Side-chain recognition between a minibinder and a DUF6876 protein

The target was a DUF6876 domain-containing protein from the cyanobacterium Chroococcidiopsis, possibly a single domain of it. The binding site lay along a helix, flanked by a loop and a strand.

Target sequence: MNDCQTTELTRELLAQFRGTTLFYPHPSQHFLCTEGVCYLVEKSSAQWLLDAIASYQPFLRKDPYLRHCQHWQLTVDIDRSAKLMCAKGFINAAVVEKIERTDFPLSELELYLVDGILQLSTEYCCT

Starting binder, 63 residues: SEAFERLYRLVEEIARKDPELREAALESYEYFARLYRRASSSDAERLARRFESPIELILEQLQ

Folding the sequences together gives this model.
């Protein structure tokens, strides 16, 4: 009987999400989220991450490529600081935002925003 | 409030430096205003910082 047990988010739990027919709008209306992204947000309390990605959308969509496809990466260091990045081409970044402190449970996370749908990296590779 | 004024000044600055970004900056400001009306006073400053960060980053890139 579990009375205090919580399931910690892992890459293996995220990998079970391979794509979906159900999509859920972000409050900003800039994008839809897959079931996998919704699971991520619920298990890691990561609404702030989606909000951050949304806050950049008015600016990023001025670039025709980024309007179509955005690759987002969150990295969390041992000291709990983090860096949120959006790629621009092979070697550059359109966004580099430093985050002073986060309790996000993974050291690295990748998300793809493709044609208005925010999805896990495992969901992107299988579409 | 000071959060609205601070963010609006940033919007004006980015629009002055790059007029092609004026519409995007105003859209961001309008979305902030919608969320701010629903926010508690304790959340208002956190929310303002969230919307200021993209503008500040872009202004640095225009240097």
């Amino acid at each position: 009987m579990n009375d205090c047990q919580t399931t910690e988010l892992t890459r293996e739990l995220l990998a079970q999400f391979r794509g979906t027919t159900l999509f859920y709008p972000h409050p900003s209306q800039h994008f839809l989220c897959t079931e996998g992204v919704c699971y991520l947000v619920e298990k890691s309390s990561a609404q702030w991450l989606l909000d951050a990605i949304a806050s950049y959308q008015p600016f990023l969509r001025k670039d025709p490529y980024l309007r179509h496809c955005q690759h987002w990466q969150l990295t969390v260091d041992i000291d709990r600081s983090a860096k949120l990045m959006c790629a621009k081409g092979f070697i550059n970044a359109a966004v580099v935002e430093k985050i002073e402190r986060t309790d996000f449970p993974l050291s690295e996370l990748e998300l793809y925003l493709v044609d208005g749908i925010l999805q896990l990296s495992t969901e992107y590779c299988c579409t | 409030s000071e959060a609205f004024e601070r963010l609006y000044r940033l919007v004006e600055e980015i629009a002055r430096k790059d007029p092609e970004l004026r519409e995007a900056a105003l859209e961001s400001y309008e979305y902030f205003a919608r969320l701010y009306r629903r926010a508690s006073s304790s959340d208002a400053e956190r929310l303002a910082r969230r919307f200021e960060s993209p503008i500040e980053l872009i202004l640095e890139q225009l240097q």

The target's helix presented Asp51, Ser55, Tyr56, Pro58 and Phe59, followed by Arg61 and Lys62. Ser28 lay in the loop and Glu97 on the strand. The binder met this surface with its second helix (including positions 20 to 31) and its third (including 50 to 58). All structures and changes in binding described here were computed, and none was measured in the laboratory. Each design was made from the baseline, the best design up to that point, and compared with it.

Against the baseline, L21H/I58W was predicted to be much worse. The binder's Leu21 had packed on the target's Lys62, and its Ile58 on Phe59. No reliable pose emerged, so either the polar histidine or the bulky tryptophan could have been responsible.

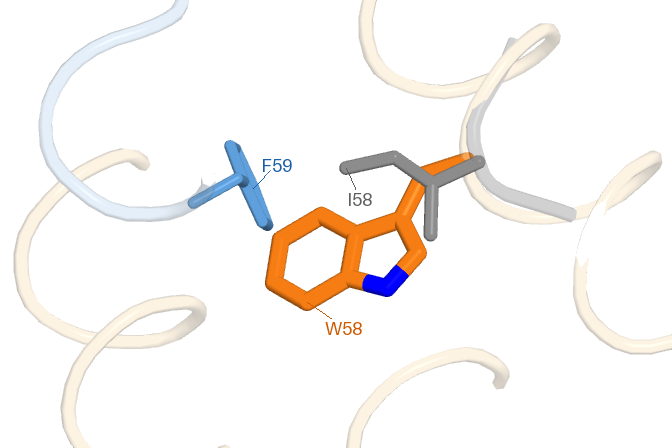
I58W beside the target's Phe59, laid onto the earlier pose, with the old side chain gray, the new one orange and target residues blue. Here and below, any dashes link polar atoms that lie close in one sampled model; only those that persist from model to model count as bonds in the text.

Predicted affinity after R50H fell sharply. The binder's Arg50 had lain across the target's Asp51, Ala52 and Ser55 and formed a salt bridge with Glu97. Histidine is shorter and mostly uncharged, and in this setting it apparently could not replace arginine: the complex became uncertain.

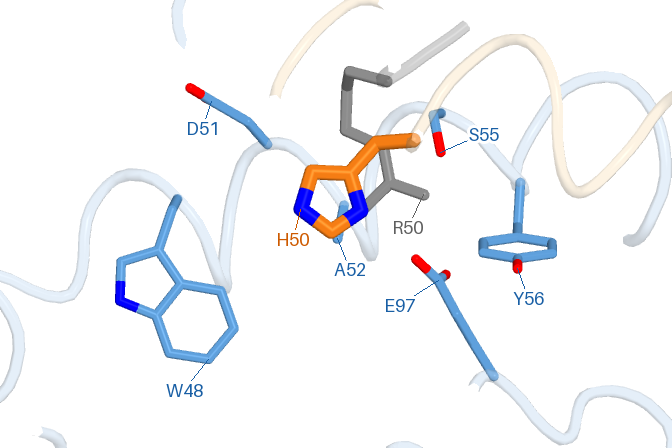
R50H with the target's Asp51, Ala52, Ser55 and Glu97.

E27V/R50N was predicted to yield a far looser binder, with no dependable placement. Both edits removed a salt bridge, one from the binder's Glu27 to the target's Arg61 and the other from Arg50 to the target's Glu97. Their separate costs were unknown.

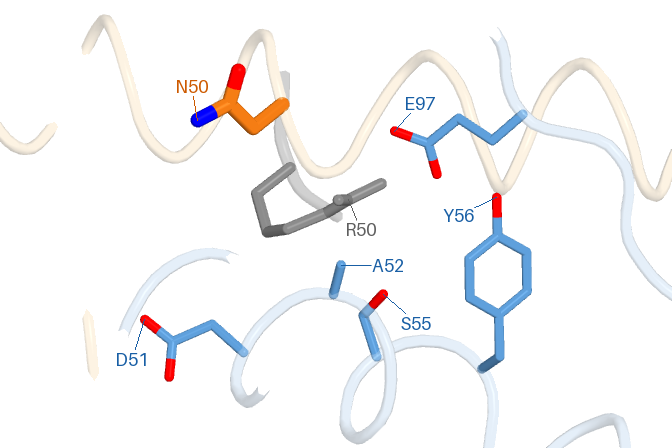
R50N laid onto the earlier pose, near the target's Asp51, Ser55 and Glu97.

S53I/Q61F also compared very poorly with the baseline in prediction. The binder's Ser53 had only grazed the target's Glu97, and Gln61 had no consistent partner. These sparse contacts did not explain why two hydrophobic replacements left the pose unresolved.

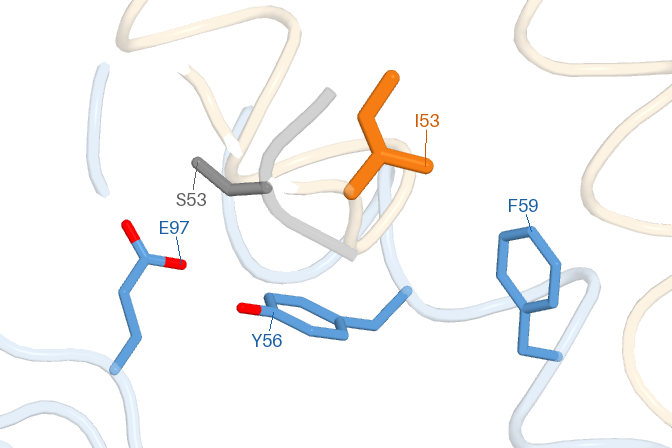
S53I laid onto the earlier pose, near the target's Tyr56, Phe59 and Glu97.

Modelled affinity after E27M/P54G was greatly reduced, and no convincing complex formed. Methionine could not keep the binder's salt bridge to the target's Arg61. Glycine removed the proline ring that had rested on the target's Ser55, Tyr56 and Phe59. Either loss might have mattered.

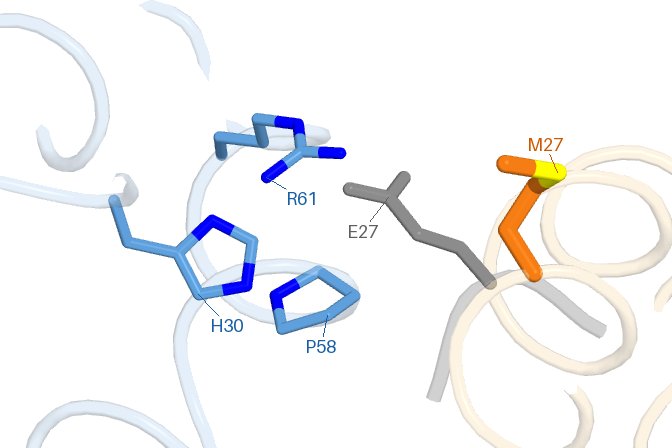
E27M laid onto the earlier pose, near the target's His30, Pro58 and Arg61.

S28T was expected to give a looser binder. The binder's Ser28, on the second helix, had packed against the target's Phe59. Threonine added only a methyl group, yet the pose became unreliable, suggesting little room for branching there.

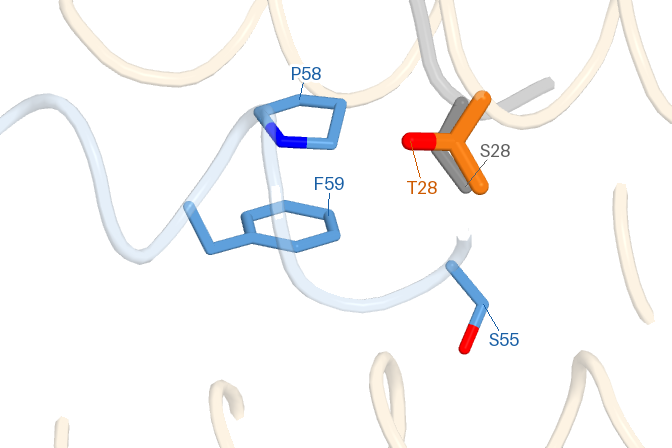
S28T with the target's Ser55, Pro58 and Phe59.

Y31F/S53R was predicted to be better and became the baseline. The binder's Tyr31 had packed on the target's Ser28, and Phe31 kept that contact while adding Pro27. Arg53 lay against the target's Glu97, which serine had hardly reached. Shedding a hydroxyl may have suited the loop, and a long cationic side chain may have suited the glutamate, but the two effects were not separated.

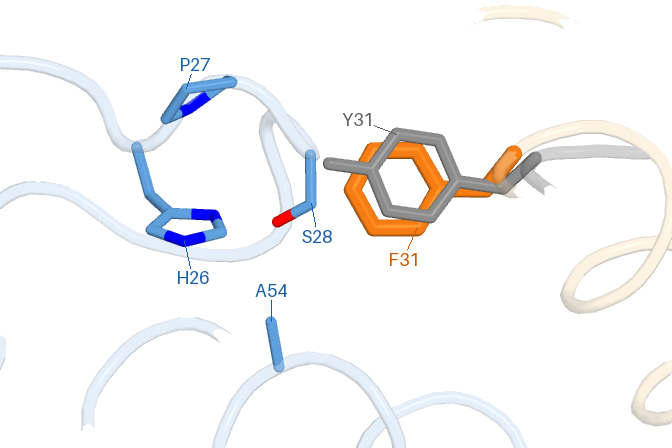
Y31F with the target's His26, Pro27, Ser28 and Ala54.

Computed affinity after A25L/F31H dropped steeply. The binder's small Ala25 had sat against the target's Phe59, and Phe31 against Pro27 and Ser28 in the target's loop. Crowding at one position or a more polar ring at the other were both plausible causes, with no trustworthy pose to distinguish them.

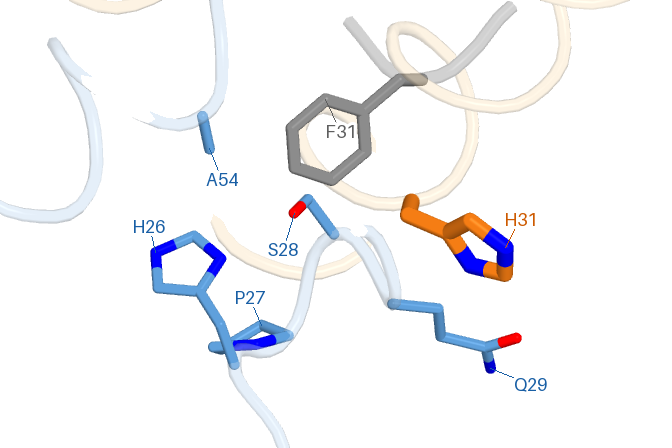
F31H with the target's Pro27, Ser28 and Ala54.

F31N/R50K was predicted to make a much looser binder, again without a settled pose. Asparagine removed the binder's ring from the target's loop. Lysine kept the charge of Arg50, which had bonded to the target's Ser55 and Glu97, but lacked its broad guanidinium group. The pairing left lysine's own effect unknown.

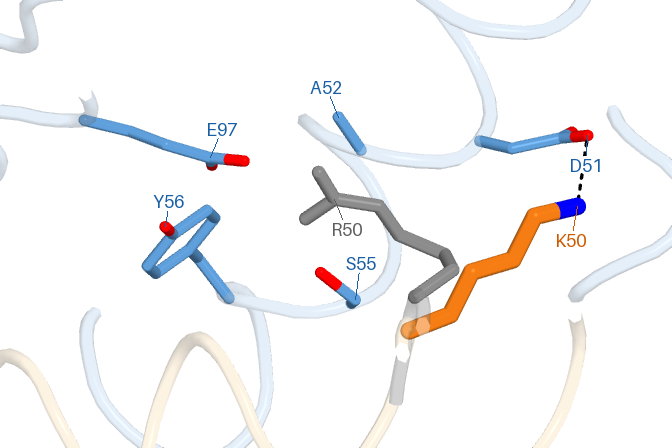
R50K with the target's Asp51, Ser55 and Glu97.

R50H/P54L came out ahead in prediction and became the baseline. The binder's His50 exchanged the salt bridge for a hydrogen bond to the target's Glu97, kept the bond to Ser55, and packed on Ala52 and Tyr56. Leu54 covered the same target residues as proline had: Ser55, Tyr56 and Phe59. Elsewhere, the binder's Glu27 gained a hydrogen bond to the target's His30, its Ser28 bonded to the backbone of Ser55, and Phe31 reached Asp51, while Ile55 left Phe59.

R50H alone had been strongly unfavorable in the starting binder, so its effect appeared to depend on its neighbors. Leucine, which restores the backbone NH that proline lacks, may have reseated the third helix, although the earlier Y31F/S53R edits could also have helped.

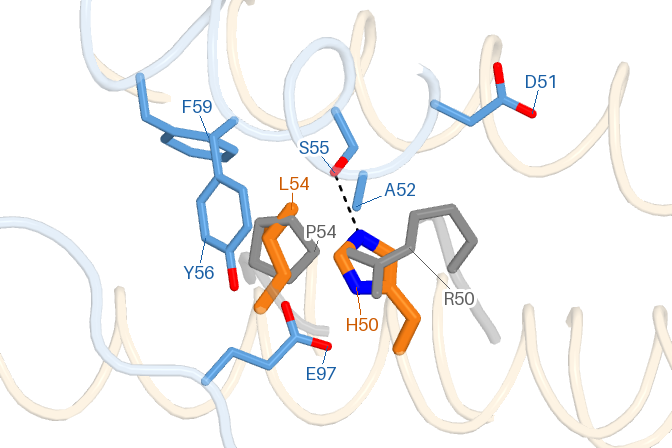
R50H/P54L with the target's Ala52, Ser55, Tyr56, Phe59 and Glu97.

Predicted affinity after E20D/L57F was reduced. The binder's Glu20 had made a backbone hydrogen bond with the target's Lys62, whereas Asp20 scarcely met it. Phe57 extended leucine's contact with the target's Tyr56 to Phe59 and Val95. Despite these and other gains, the binder's Leu21, Ser28 and Phe31 lost packing on the target's Lys62, Phe59 and Ala54, respectively.

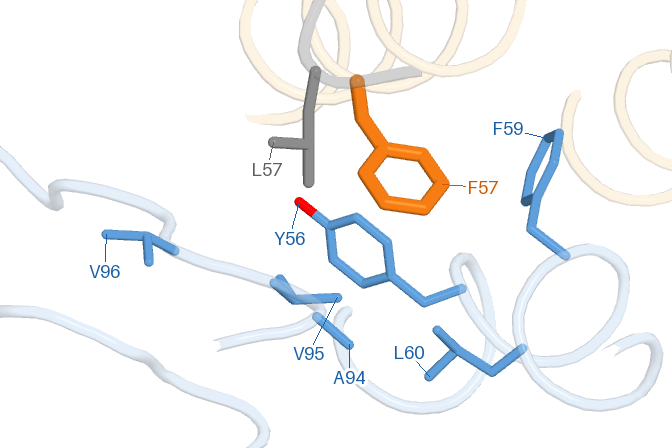
L57F, from E20D/L57F, with the target's Tyr56, Phe59 and Val95.

L57F alone was expected to yield a looser binder, so the edit at position 20 was not needed for a decline. The ring again reached the target's Tyr56, Phe59 and Val95. The binder's Leu21 shifted from the target's Lys62 to Phe59, and its Phe31 and Phe51 left Ser55. The larger side chain seemed to gain local contact by disturbing the fit elsewhere.

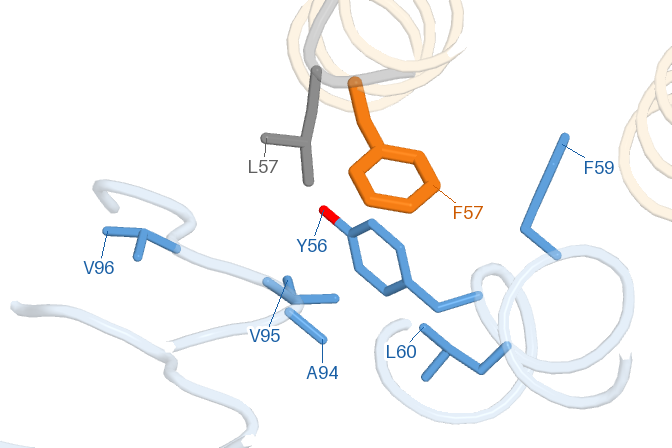
L57F with the target's Tyr56, Phe59 and Val95.

Against this baseline, S28T was predicted to be much worse. The binder's Ser28 had hydrogen-bonded to the backbone of the target's Ser55 and touched Phe59, whereas threonine merely packed on Ser55. Bonds from the binder's Glu27 to the target's His30 and from Gln61 to the backbone of Ala94 also disappeared. As before, the extra methyl group appeared not to fit.

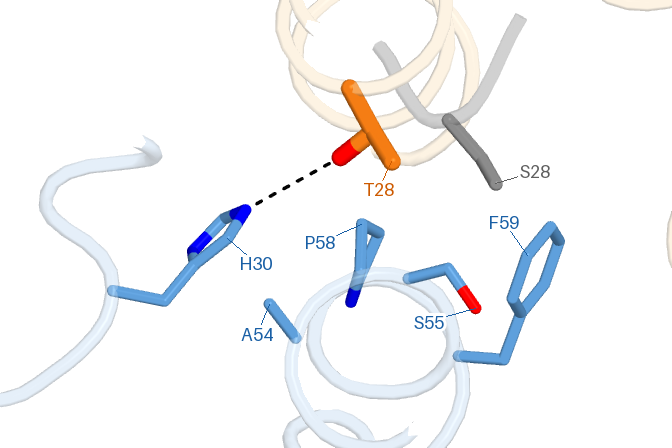
S28T with the target's His30, Ser55 and Phe59.

Modelled affinity after F31L was lower. The binder's Phe31 had spanned the target's loop and helix, touching His26, Ser28, Asp51, Ala54 and Ser55. Leucine reached Ser28, His30 and Ser55, and the binder's Ser28 lost its hydrogen bond. Hydrophobicity alone seemed insufficient where a broad, flat ring had bridged the two elements.

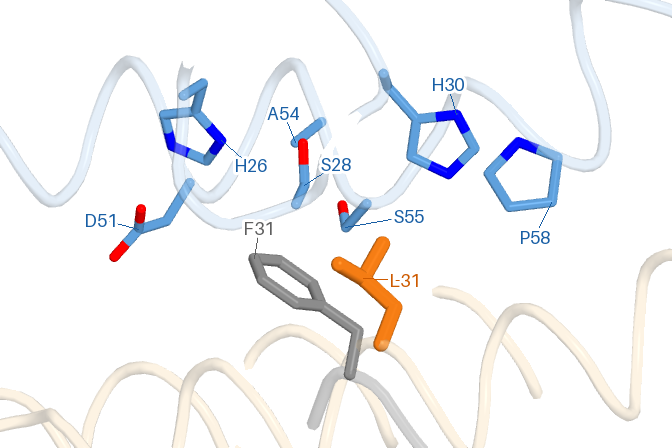
F31L with the target's His26, Ser28, His30, Asp51, Ala54 and Ser55.

I14V/L57F was predicted to loosen binding. Position 14, on the binder's first helix, had no lasting target contact with either side chain. Phe57 this time left the target's Tyr56 for Ala94, Val95 and Val96 on the strand. The binder's Gln61 lost its bond to Ala94, and its Ser28 and Phe51 lost packing, again suggesting that the ring displaced useful contacts.

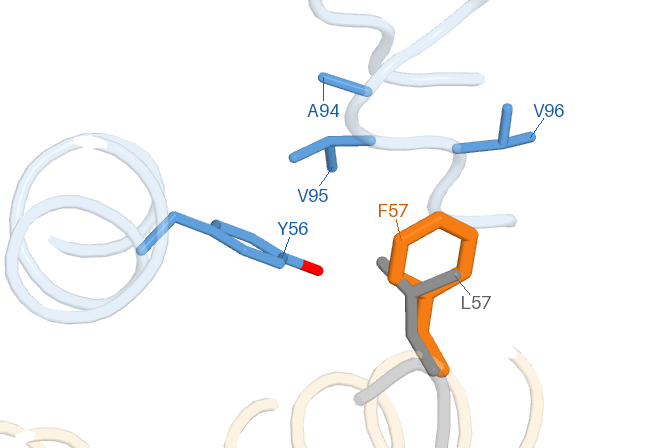
L57F, from I14V/L57F, with the target's Tyr56, Ala94, Val95 and Val96.

I55F was computed to be better and became the baseline. The binder's Ile55 had no longer been making regular contact with the target, but phenylalanine reached the target's Phe59, while the binder's Ser28 ceased to touch that ring. As the only edit, it accounted for the gain, probably by filling available space with aromatic packing.

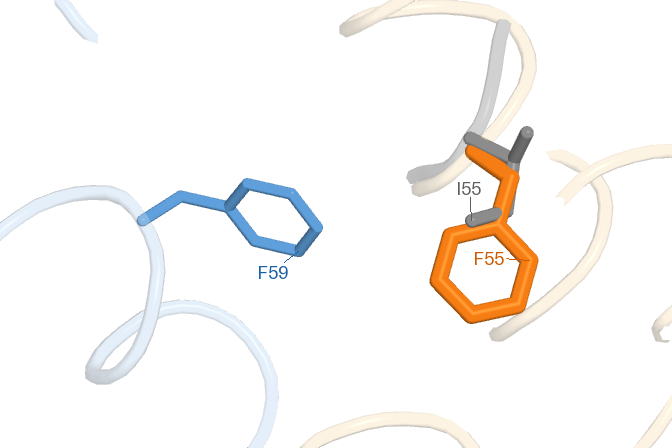
I55F with the target's Phe59.

Expected affinity after L35N/R46I was greatly reduced. The binder's Leu35 had packed on the target's Asp51, and Arg46 had brushed Trp48. Neither replacement stayed in contact, and the binder's Arg53 lost a hydrogen bond to the backbone of the target's Lys98. These modest losses did not fully explain so large a decline.

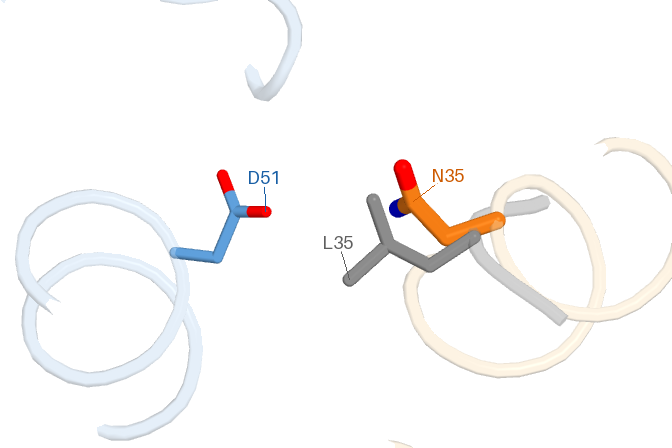
L35N with the target's Asp51.

A24P/L54P was predicted to give a far looser binder with no credible pose. The binder's Ala24 had packed on the target's Pro58 and Phe59, and Leu54 on Ser55, Tyr56 and Phe59. Proline can distort a helix, but earlier baselines had tolerated it at position 54, making position 24 a plausible though unproven cause.

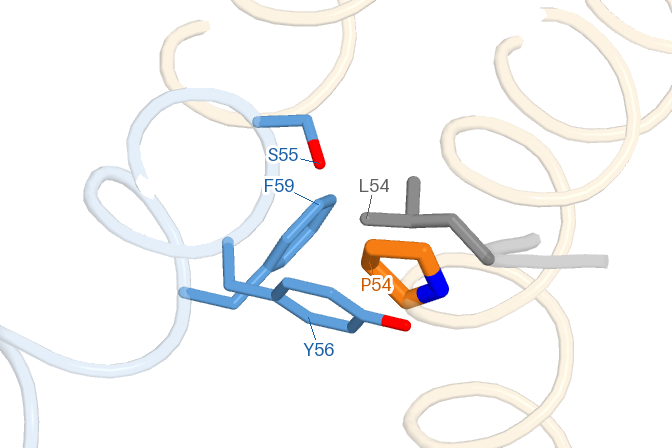
L54P with the target's Ser55, Tyr56 and Phe59.

Relative to the baseline, A25L was much worse in prediction. Leucine still packed on the target's Phe59, as alanine had, and the binder's Ser28 regained contact with that ring. However, the binder's Ser28 and Gln61 lost their hydrogen bonds to the target's backbone, and Arg53 came away from Glu97. The extra bulk probably wedged the surfaces apart.

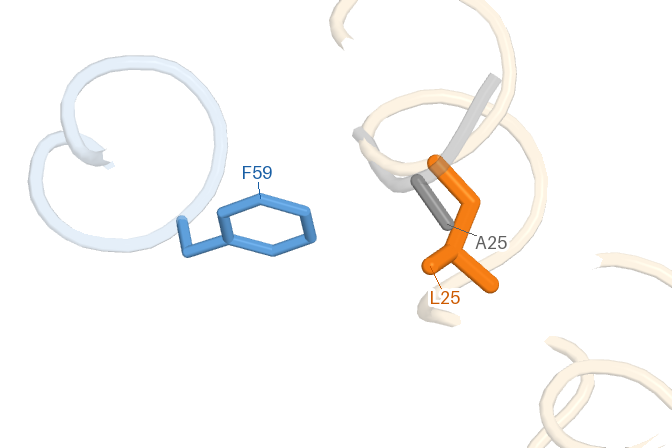
A25L with the target's Phe59.

The best design overall carried Y31F/R50H/S53R/P54L/I55F. It was predicted to bind far better than the starting binder, with a confidently modelled interface.

Final sequence: SEAFERLYRLVEEIARKDPELREAALESYEFFARLYRRASSSDAERLARHFERLFELILEQLQ

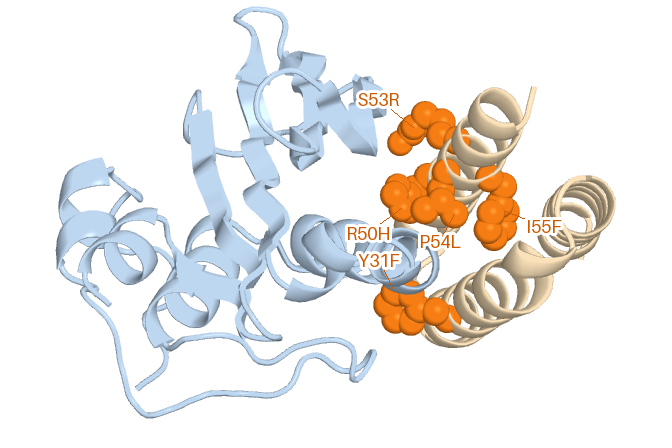
The final complex, with the target pale blue, the binder pale orange and the side chains changed from the start as orange spheres.

The predictions favored a binder that enclosed the target's Phe59 with side chains of carefully graded size. Small alanines at binder positions 24 and 25 approached closely from the second helix, while Leu54, Phe55 and Ile58 supplied hydrophobic bulk from the third. They also favored serine at position 28, bonded to the backbone of the target's Ser55, and phenylalanine at 31, bridging the target's loop and helix.

Polar partners completed the favored surface. The binder's Glu27 met the target's Arg61 and His30, and His50 bonded to Ser55 and Glu97, though histidine succeeded only alongside Phe31, Arg53 and Leu54. Arg53 and Gln61 reached the target's backbone at Lys98 and Ala94. Single edits argued against leucine at 25, threonine at 28, leucine at 31 and phenylalanine at 57. Paired edits gave less specific warnings against proline at 24 and against removing Glu27 or Leu35. Added bulk was predicted to help where it filled unused space without costing the surrounding hydrogen bonds and close fit.